# Minibinder mutations against a Bacillota DUF1284 protein

A methionine in a surface loop is the centrepiece of this site on the DUF1284 domain-containing protein from Bacillota, with aromatic and charged side chains around it. The binder is a helical miniprotein of 69 residues. All structures, and all verdicts on whether a mutation helps, harms or spares binding, come from computation rather than measurement.

Target sequence: MILLRGHHLFCLLGFRGMGYSKEYVDNMKQLHKTLRENPDSAVKIILGPDELCAHYPNSGEYHCQAEEIYERDAAILQKLQLNVGQQTTWREIETAIKNYSKPDDIATICETCSWRTYGVCEEGIREMHEGKGLRVVK

Starting binder sequence: RFHRLERHEARIRHPAVREFIRRLLANPGMDEDDLYDLRDEFRPRIGGSEAAMPEMIWAMVLYMEEANQ

Predicted starting complex, target first:
Amino acid sequence: MILLRGHHLFCLLGFRGMGYSKEYVDNMKQLHKTLRENPDSAVKIILGPDELCAHYPNSGEYHCQAEEIYERDAAILQKLQLNVGQQTTWREIETAIKNYSKPDDIATICETCSWRTYGVCEEGIREMHEGKGLRVVK
Amino acid sequence: RFHRLERHEARIRHPAVREFIRRLLANPGMDEDDLYDLRDEFRPRIGGSEAAMPEMIWAMVLYMEEANQ
């Protein structure tokens, strides 16, 4: 059972294999690869910090507990018609992304995200619409 | 080769980040561990800039994607 908070559903789409520390990135790569190769993997939507947050360096607890981040979580779940506590699969989440979100949604939901200007999450959503699934990451 | 990384460097104002990118361009054979080691060499030099770390990480992404071209 994989536990994910709302905004990590979009972050996984934009992940390109690099990040704030090697420990954080190695954990993200493992999860990303598991979901890409096994889309029927069971996922539970949770409120608050998940396992990806646990590997966030130095300021992870402060960042992951920020009100802005909880608000982003909620906005994404509402967009995707998903609920905290819901048990589903990654494949169903991909379908929700395809059916309920557009690349342009990133501009409003993730306006203050440091990664927004690089367009990685928008491209990830576009790839879901094209049926490509998660990007291959080295 | 490394065209996107060069364009990224041209947009960077922070001197330490520009130097980091020039080091990437000068060393085309680095692996992922090498990239993190080099980035950590520069971590003390970026000060409190909130933009500098994402700029360096994006440079690392571009480096890896373009190294295989």
């Amino acid at each position: 059972m994989i536990l994910l908070r709302g905004h990590h559903l979009f972050c996984l789409l934009g992940f390109r294999g690099m990040g704030y520390s090697k420990e954080y990135v190695d954990n993200m790569k493992q999860l990303h690869k598991t979901l890409r190769e096994n889309p029927d993997s069971a996922v539970k939507i949770i409120l608050g910090p998940d396992e990806l947050c646990a590997h966030y360096p130095n300021s992870g607890e402060y960042h992951c507990q920020a009100e802005e981040i909880y608000e982003r979580d909620a906005a994404i779940l509402q967009k995707l018609q998903l609920n905290v506590g819901q048990q589903t699969t990654w494949r169903e989440i991909e379908t929700a992304i395809k059916n309920y979100s557009k690349p342009d949604d990133i501009a409003t939901i993730c306006e203050t995200c440091s990664w927004r200007t690089y367009g990685v999450c928008e491209e990830g959503i576009r790839e879901m619409h094209e049926g490509k699934g998660l990007r291959v990451v080295k | 080769r490394f065209h996107r990384l060069e364009r990224h460097e041209a947009r960077i104002r922070h001197p330490a980040v520009r130097e980091f990118i020039r080091r990437l361009l000068a060393n085309p054979g680095m692996d992922e561990d090498d990239l993190y080691d080099l980035r950590d060499e520069f971590r003390p030099r970026i000060g409190g800039s909130e933009a500098a770390m994402p700029e360096m990480i994006w440079a690392m992404v571009l480096y890896m994607e373009e190294a295989n071209q």

Binder helices 3 and 4 surround that methionine, target M18, and its neighbours G19 and Y20. Helix 3 also meets target K22 and K29, while helix 4 reaches target R16 and an aromatic patch formed by W115 and Y118. Each design mutates the template, meaning the best binder so far.

## Helices 3 and 4 around the methionine loop

Design 1 combines Y36P, R39E and E55L, and scores far below the template. In helix 3, Y36 originally rests against target M18, S21 and K22 and hydrogen-bonds to the G19 backbone, while R39 bonds to the backbone of target Y20. E55, in helix 4, only grazes target Y118. The mutant cannot be placed reliably on the target. Proline probably distorts the helix, and glutamate cannot replace arginine as a hydrogen-bond donor, but their effects are not separated.

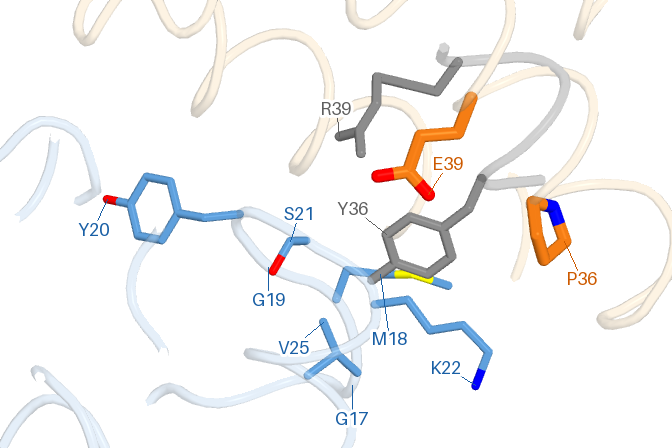
Y36P and R39E near target M18, G19, Y20 and K22, with old side chains in gray, new ones in orange and target residues in blue. These views use one predicted model apiece and draw its polar contacts as dashes; some don't hold up in repeat predictions, and the text doesn't count them.

Design 2, V61I, leaves predicted binding about the same and is not kept. Both side chains sit against target R16 and M18 from helix 4, so the extra carbon appears to fit without adding a partner.

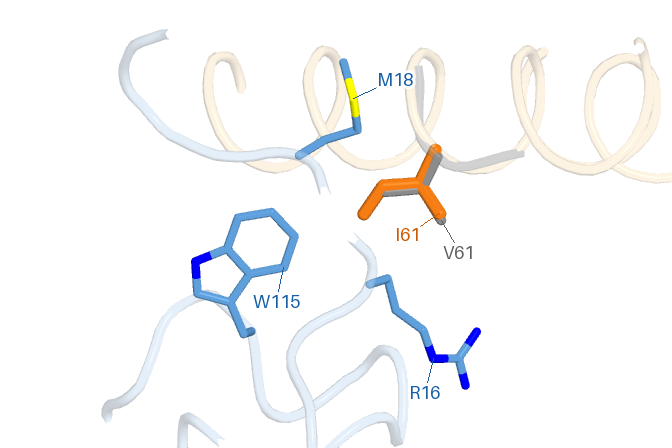
V61I beside target R16, M18 and W115.

Design 3 carries M53L, I57V and E65K in helix 4 and is predicted to weaken binding. In the template, M53 touches target Y20, I57 nestles among target M18, G19, Y20 and W115, and E65 forms a salt bridge with target R16. No dependable complex emerges for the mutant. Valine may underfill its space and lysine may repel the arginine, though neither is tested alone.

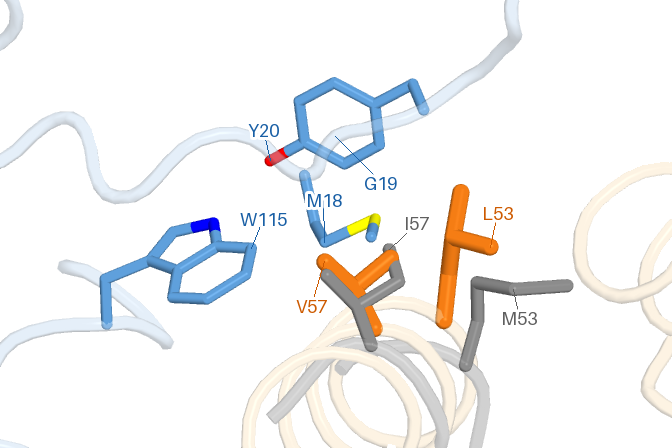
I57V and M53L with target M18, G19, Y20 and W115.

Design 4, with M53S, E55K and I57M, scores level with the template, which stays. S53 lets go of target Y20, M57 retains only target G19 and W115, and K55 remains at the fringe of target Y118. Elsewhere, binder W58 gains contact with target W115, and the E65 salt bridge disappears. Flexible methionine and the new aromatic contact may offset the losses.

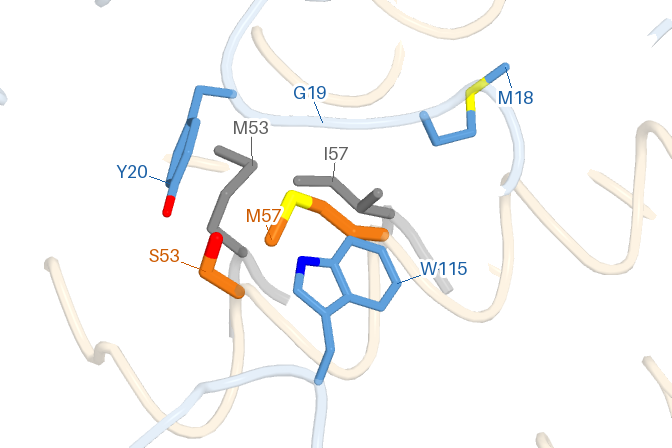
I57M and M53S with target M18, G19, Y20 and W115.

## The aromatic patch and surrounding positions

For design 5, W58S, the predicted effect is negative. The helix 4 tryptophan lies against target Y118 and V120, and with serine the model finds no convincing binding arrangement. A small polar side chain probably cannot cover this hydrophobic surface.

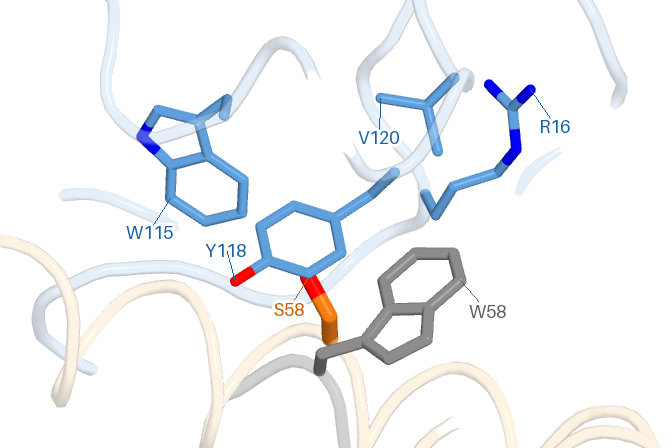
W58S near target W115, Y118 and V120.

Design 6, E55A, makes no clear difference to predicted binding and is set aside. Alanine, like glutamate, only brushes target Y118. The bridge from binder E65 to target R16 is lost again, suggesting that it contributes little.

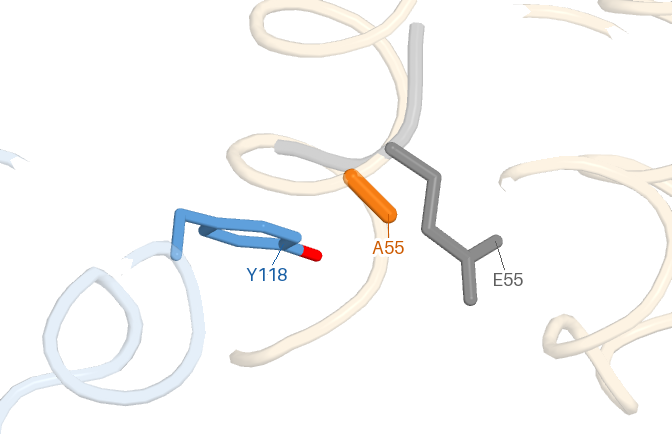
E55A beside target Y118.

Design 7 introduces E9L in helix 1 and scores about even with the template, which is retained. Neither side chain makes lasting contact with the target, consistent with a position outside the interface.

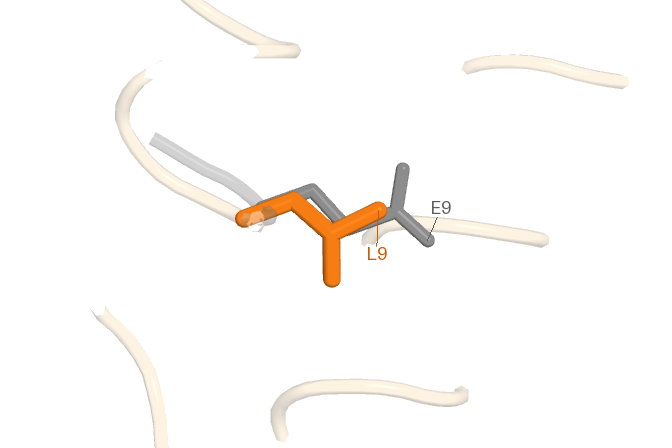
E9L, with no target residue near enough to be drawn.

Design 8 combines D33Q, I57F and M64P and is far less likely to bind, by the model. In the template, D33 in helix 3 pairs with target K22, I57 fits between the methionine loop and target W115, and M64 touches target M18. The mutant's placement is too uncertain to assign contacts. Proline may break helix 4 and phenylalanine may crowd the loop, but the loss cannot be pinned on one mutation.

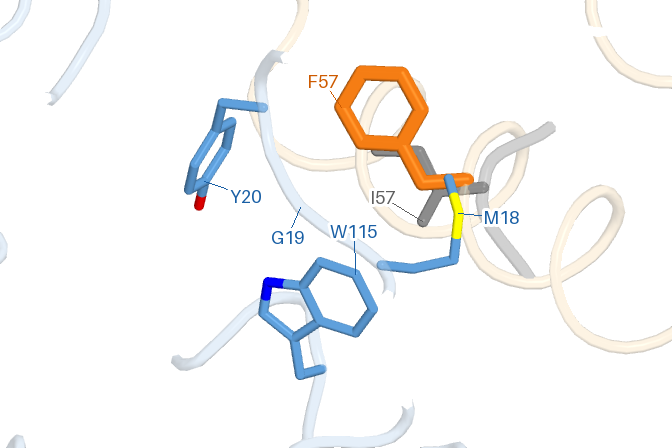
I57F among target M18, G19, Y20 and W115.

Design 9, P54V, is predicted to strengthen binding and becomes the template. Valine keeps proline's contacts with target S114 and W115 and adds Y118. Nearby, binder E50 gains a hydrogen bond to target Y20 and contact with target S114. The branched hydrophobic side chain plausibly fits the aromatic patch better, and removing proline may let the start of helix 4 settle differently.

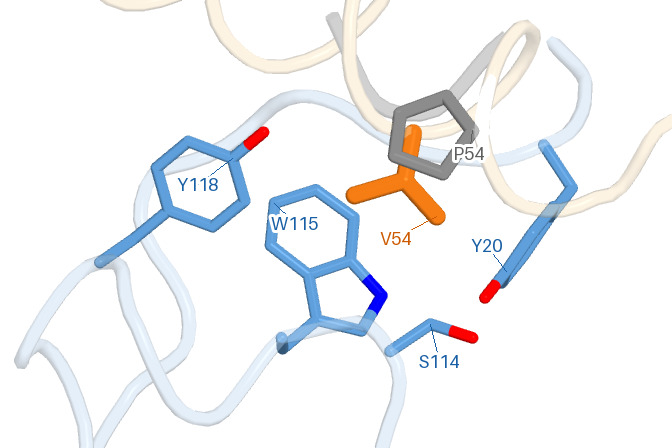
P54V with target Y20, S114, W115 and Y118.

## The loop backbone and its flanks

Design 10 adds H3Y, R39Q and S49N and scores far above the template, so all three are carried forward. Binder positions 3, in helix 1, and 49, in a loop, have no persistent target contact before or after. R39, which in this template bonds to the backbones of target G19 and Y20, gives way to a glutamine bonded only to G19. Binder E32 turns its contact with target K22 into a salt bridge. Less positive charge near that lysine may help, but the contacts do not account for so large a gain.

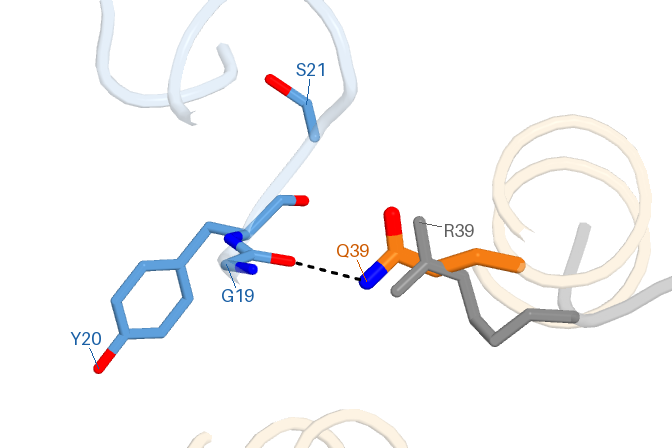
R39Q beside target G19, Y20 and S21.

With R1S, H14N and V61I, design 11 has a positive predicted effect and becomes the template. Binder loop positions 1 and 14 stay out of steady contact, while I61 keeps target R16 and M18 and now reaches W115. Closer packing may contribute, but V61I alone is neutral in design 2, so the credit cannot be assigned.

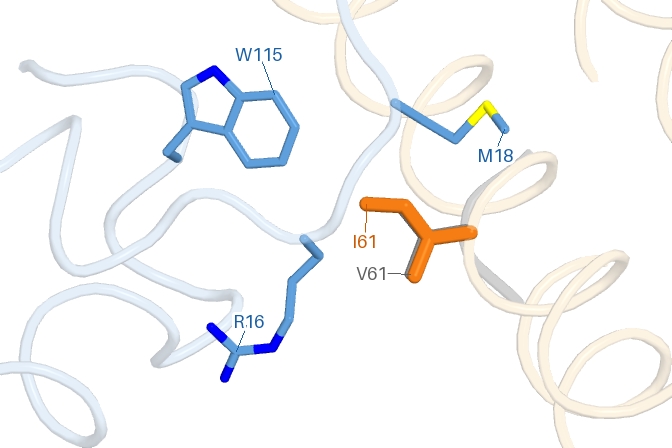
V61I with target R16, M18 and W115.

Design 12, carrying D33Q, Y36F and M53H, roughly preserves predicted binding and is not adopted. Q33 still touches target K22, although the salt bridges to it from binder positions 32 and 33 are gone. F36 retains the ring contacts with target M18, S21, K22 and V25 but loses the bond to G19, and H53 takes methionine's place against target Y20. Compensation is possible: binder Q39 gains a bond to the target Y20 backbone, E50 settles against target Y20 and H63, and E32 no longer sits close to the like-charged target D26.

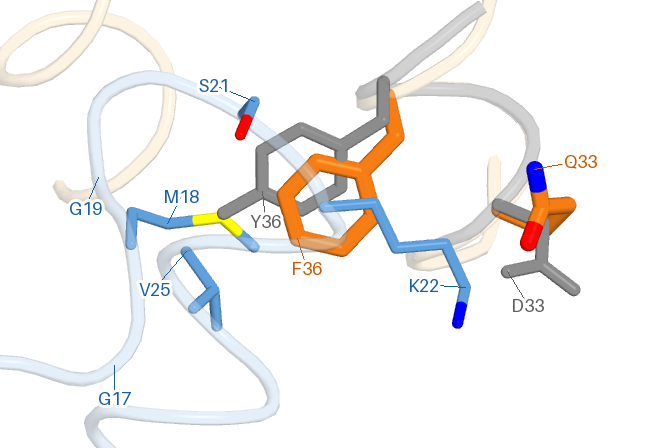
Y36F and D33Q near target M18, G19, K22 and V25.

Design 13, I61H, scores on a par with the template, and isoleucine stays. Histidine holds on to target R16 and M18 but not W115, which suggests that this position need not reach the tryptophan.

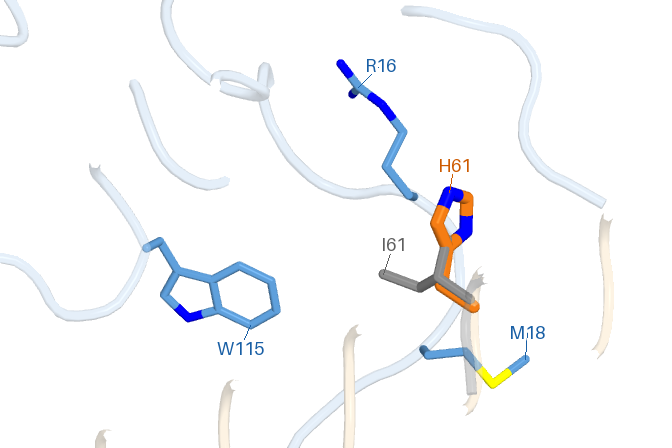
I61H beside target R16, M18 and W115.

## The rim and centre around target Y20

Design 14 brings together E32Y, R43L and V54Q and is predicted to weaken binding greatly. In helix 3, Y32 trades salt bridges with target K22 and K29 for packing and a hydrogen bond to target D26, while L43 loses arginine's bond to the target Y20 backbone. Q54 hydrogen-bonds to target Y20, S114 and the W115 backbone but gives up Y118, and binder E50 loses its bond to target Y20. The new hydrogen bonds apparently do not repay the lost interactions, though each mutation's share is unknown.

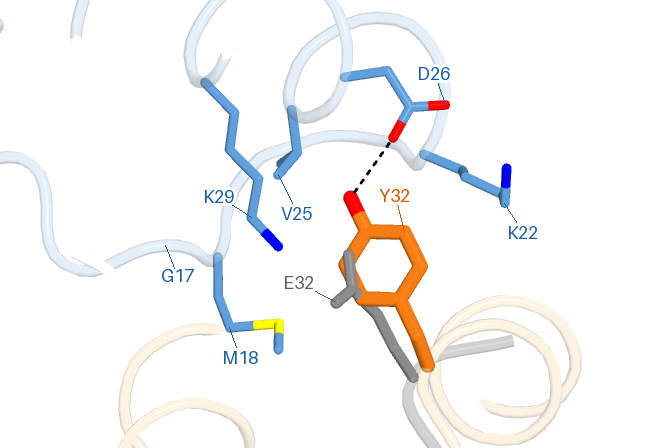
E32Y near target M18, K22, V25, D26 and K29.

Design 15, I57R, falls far below the template. Arginine keeps contact with target G19, Y20 and W115, bonds to the G19 backbone and forms a salt bridge with target E61. However, binder positions 57 and 32 both lose target M18, and the links from binder E32 to target K22 and from binder E50 to target Y20 vanish. Burying a long, charged side chain here probably costs more than the new bridge returns.

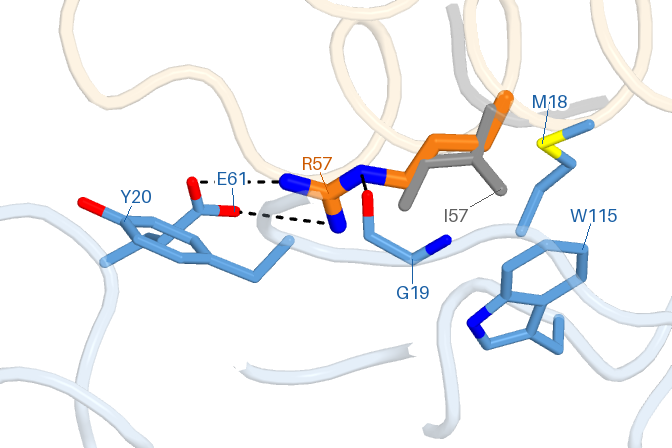
I57R among target M18, G19, Y20, E61 and W115.

For design 16, E50M, the predicted effect is neutral, and the template stands. Early in helix 4, methionine replaces the hydrogen bond to target Y20 with packing against target Y20 and H63, seemingly an even exchange.

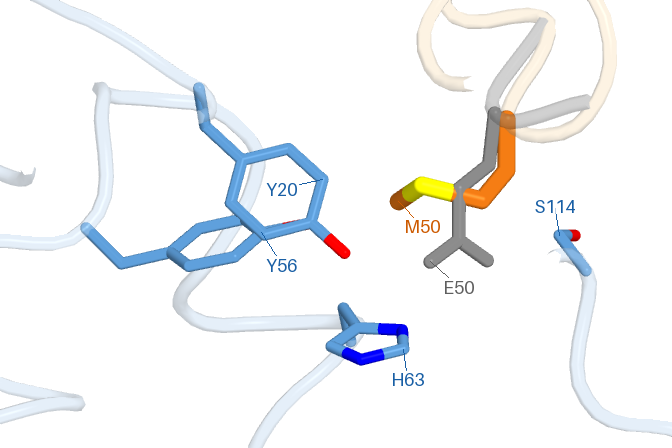
E50M with target Y20, Y56, H63 and S114.

Design 17, E55I, is about as likely to bind as the template, by the model, and is not kept. Isoleucine still only skims target Y118. New contacts from binder R43 to target P57, and from binder E50 to target Y20 and H63, bring no evident benefit.

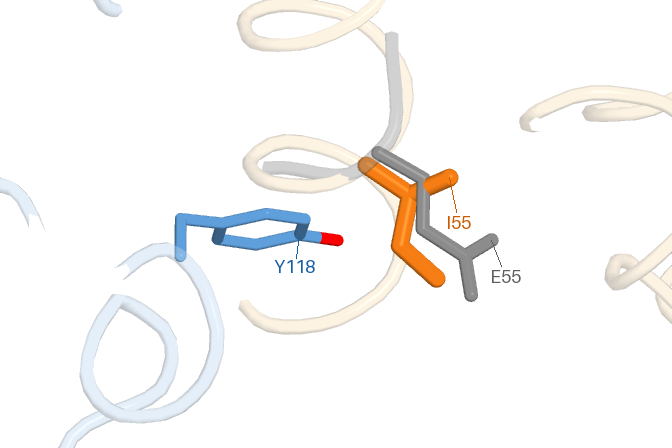
E55I beside target Y118.

## The interface as a whole

Design 11 is the best overall, scoring far above the starting binder with a confidently predicted interface. It carries R1S, H3Y, H14N, R39Q, S49N, P54V and V61I.

Final binder sequence: SFYRLERHEARIRNPAVREFIRRLLANPGMDEDDLYDLQDEFRPRIGGNEAAMVEMIWAMILYMEEANQ

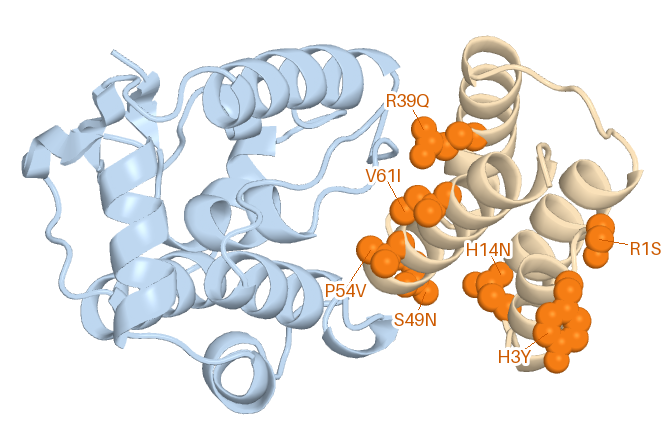
The final complex, with the target in pale blue, the binder in pale orange and side chains that differ from the start as orange spheres.

The predictions favor a hydrophobic face on binder helix 4. Valine at 54 against target W115 and Y118, tryptophan at 58 over target Y118 and V120, and an uncharged side chain such as isoleucine at 57 have the most direct support. Binder M60 and I61 add cover for target M18, with position 61 also accepting valine or histidine. Positions 50, 53 and 55 tolerate some variety.

On helix 3, the favored design has an aromatic ring at 36, hydrogen-bond donors Q39 and R43 facing the target's loop backbone, and acidic residues at 32 and 33 near the target's lysines. This evidence comes from combined mutations, and the salt bridges to target K22 appear replaceable. The predictions argue against arginine at 57, a small polar residue at 58 and, less directly, proline within the contact helices or the exchange of hydrophobic packing at 54 for extra hydrogen bonds.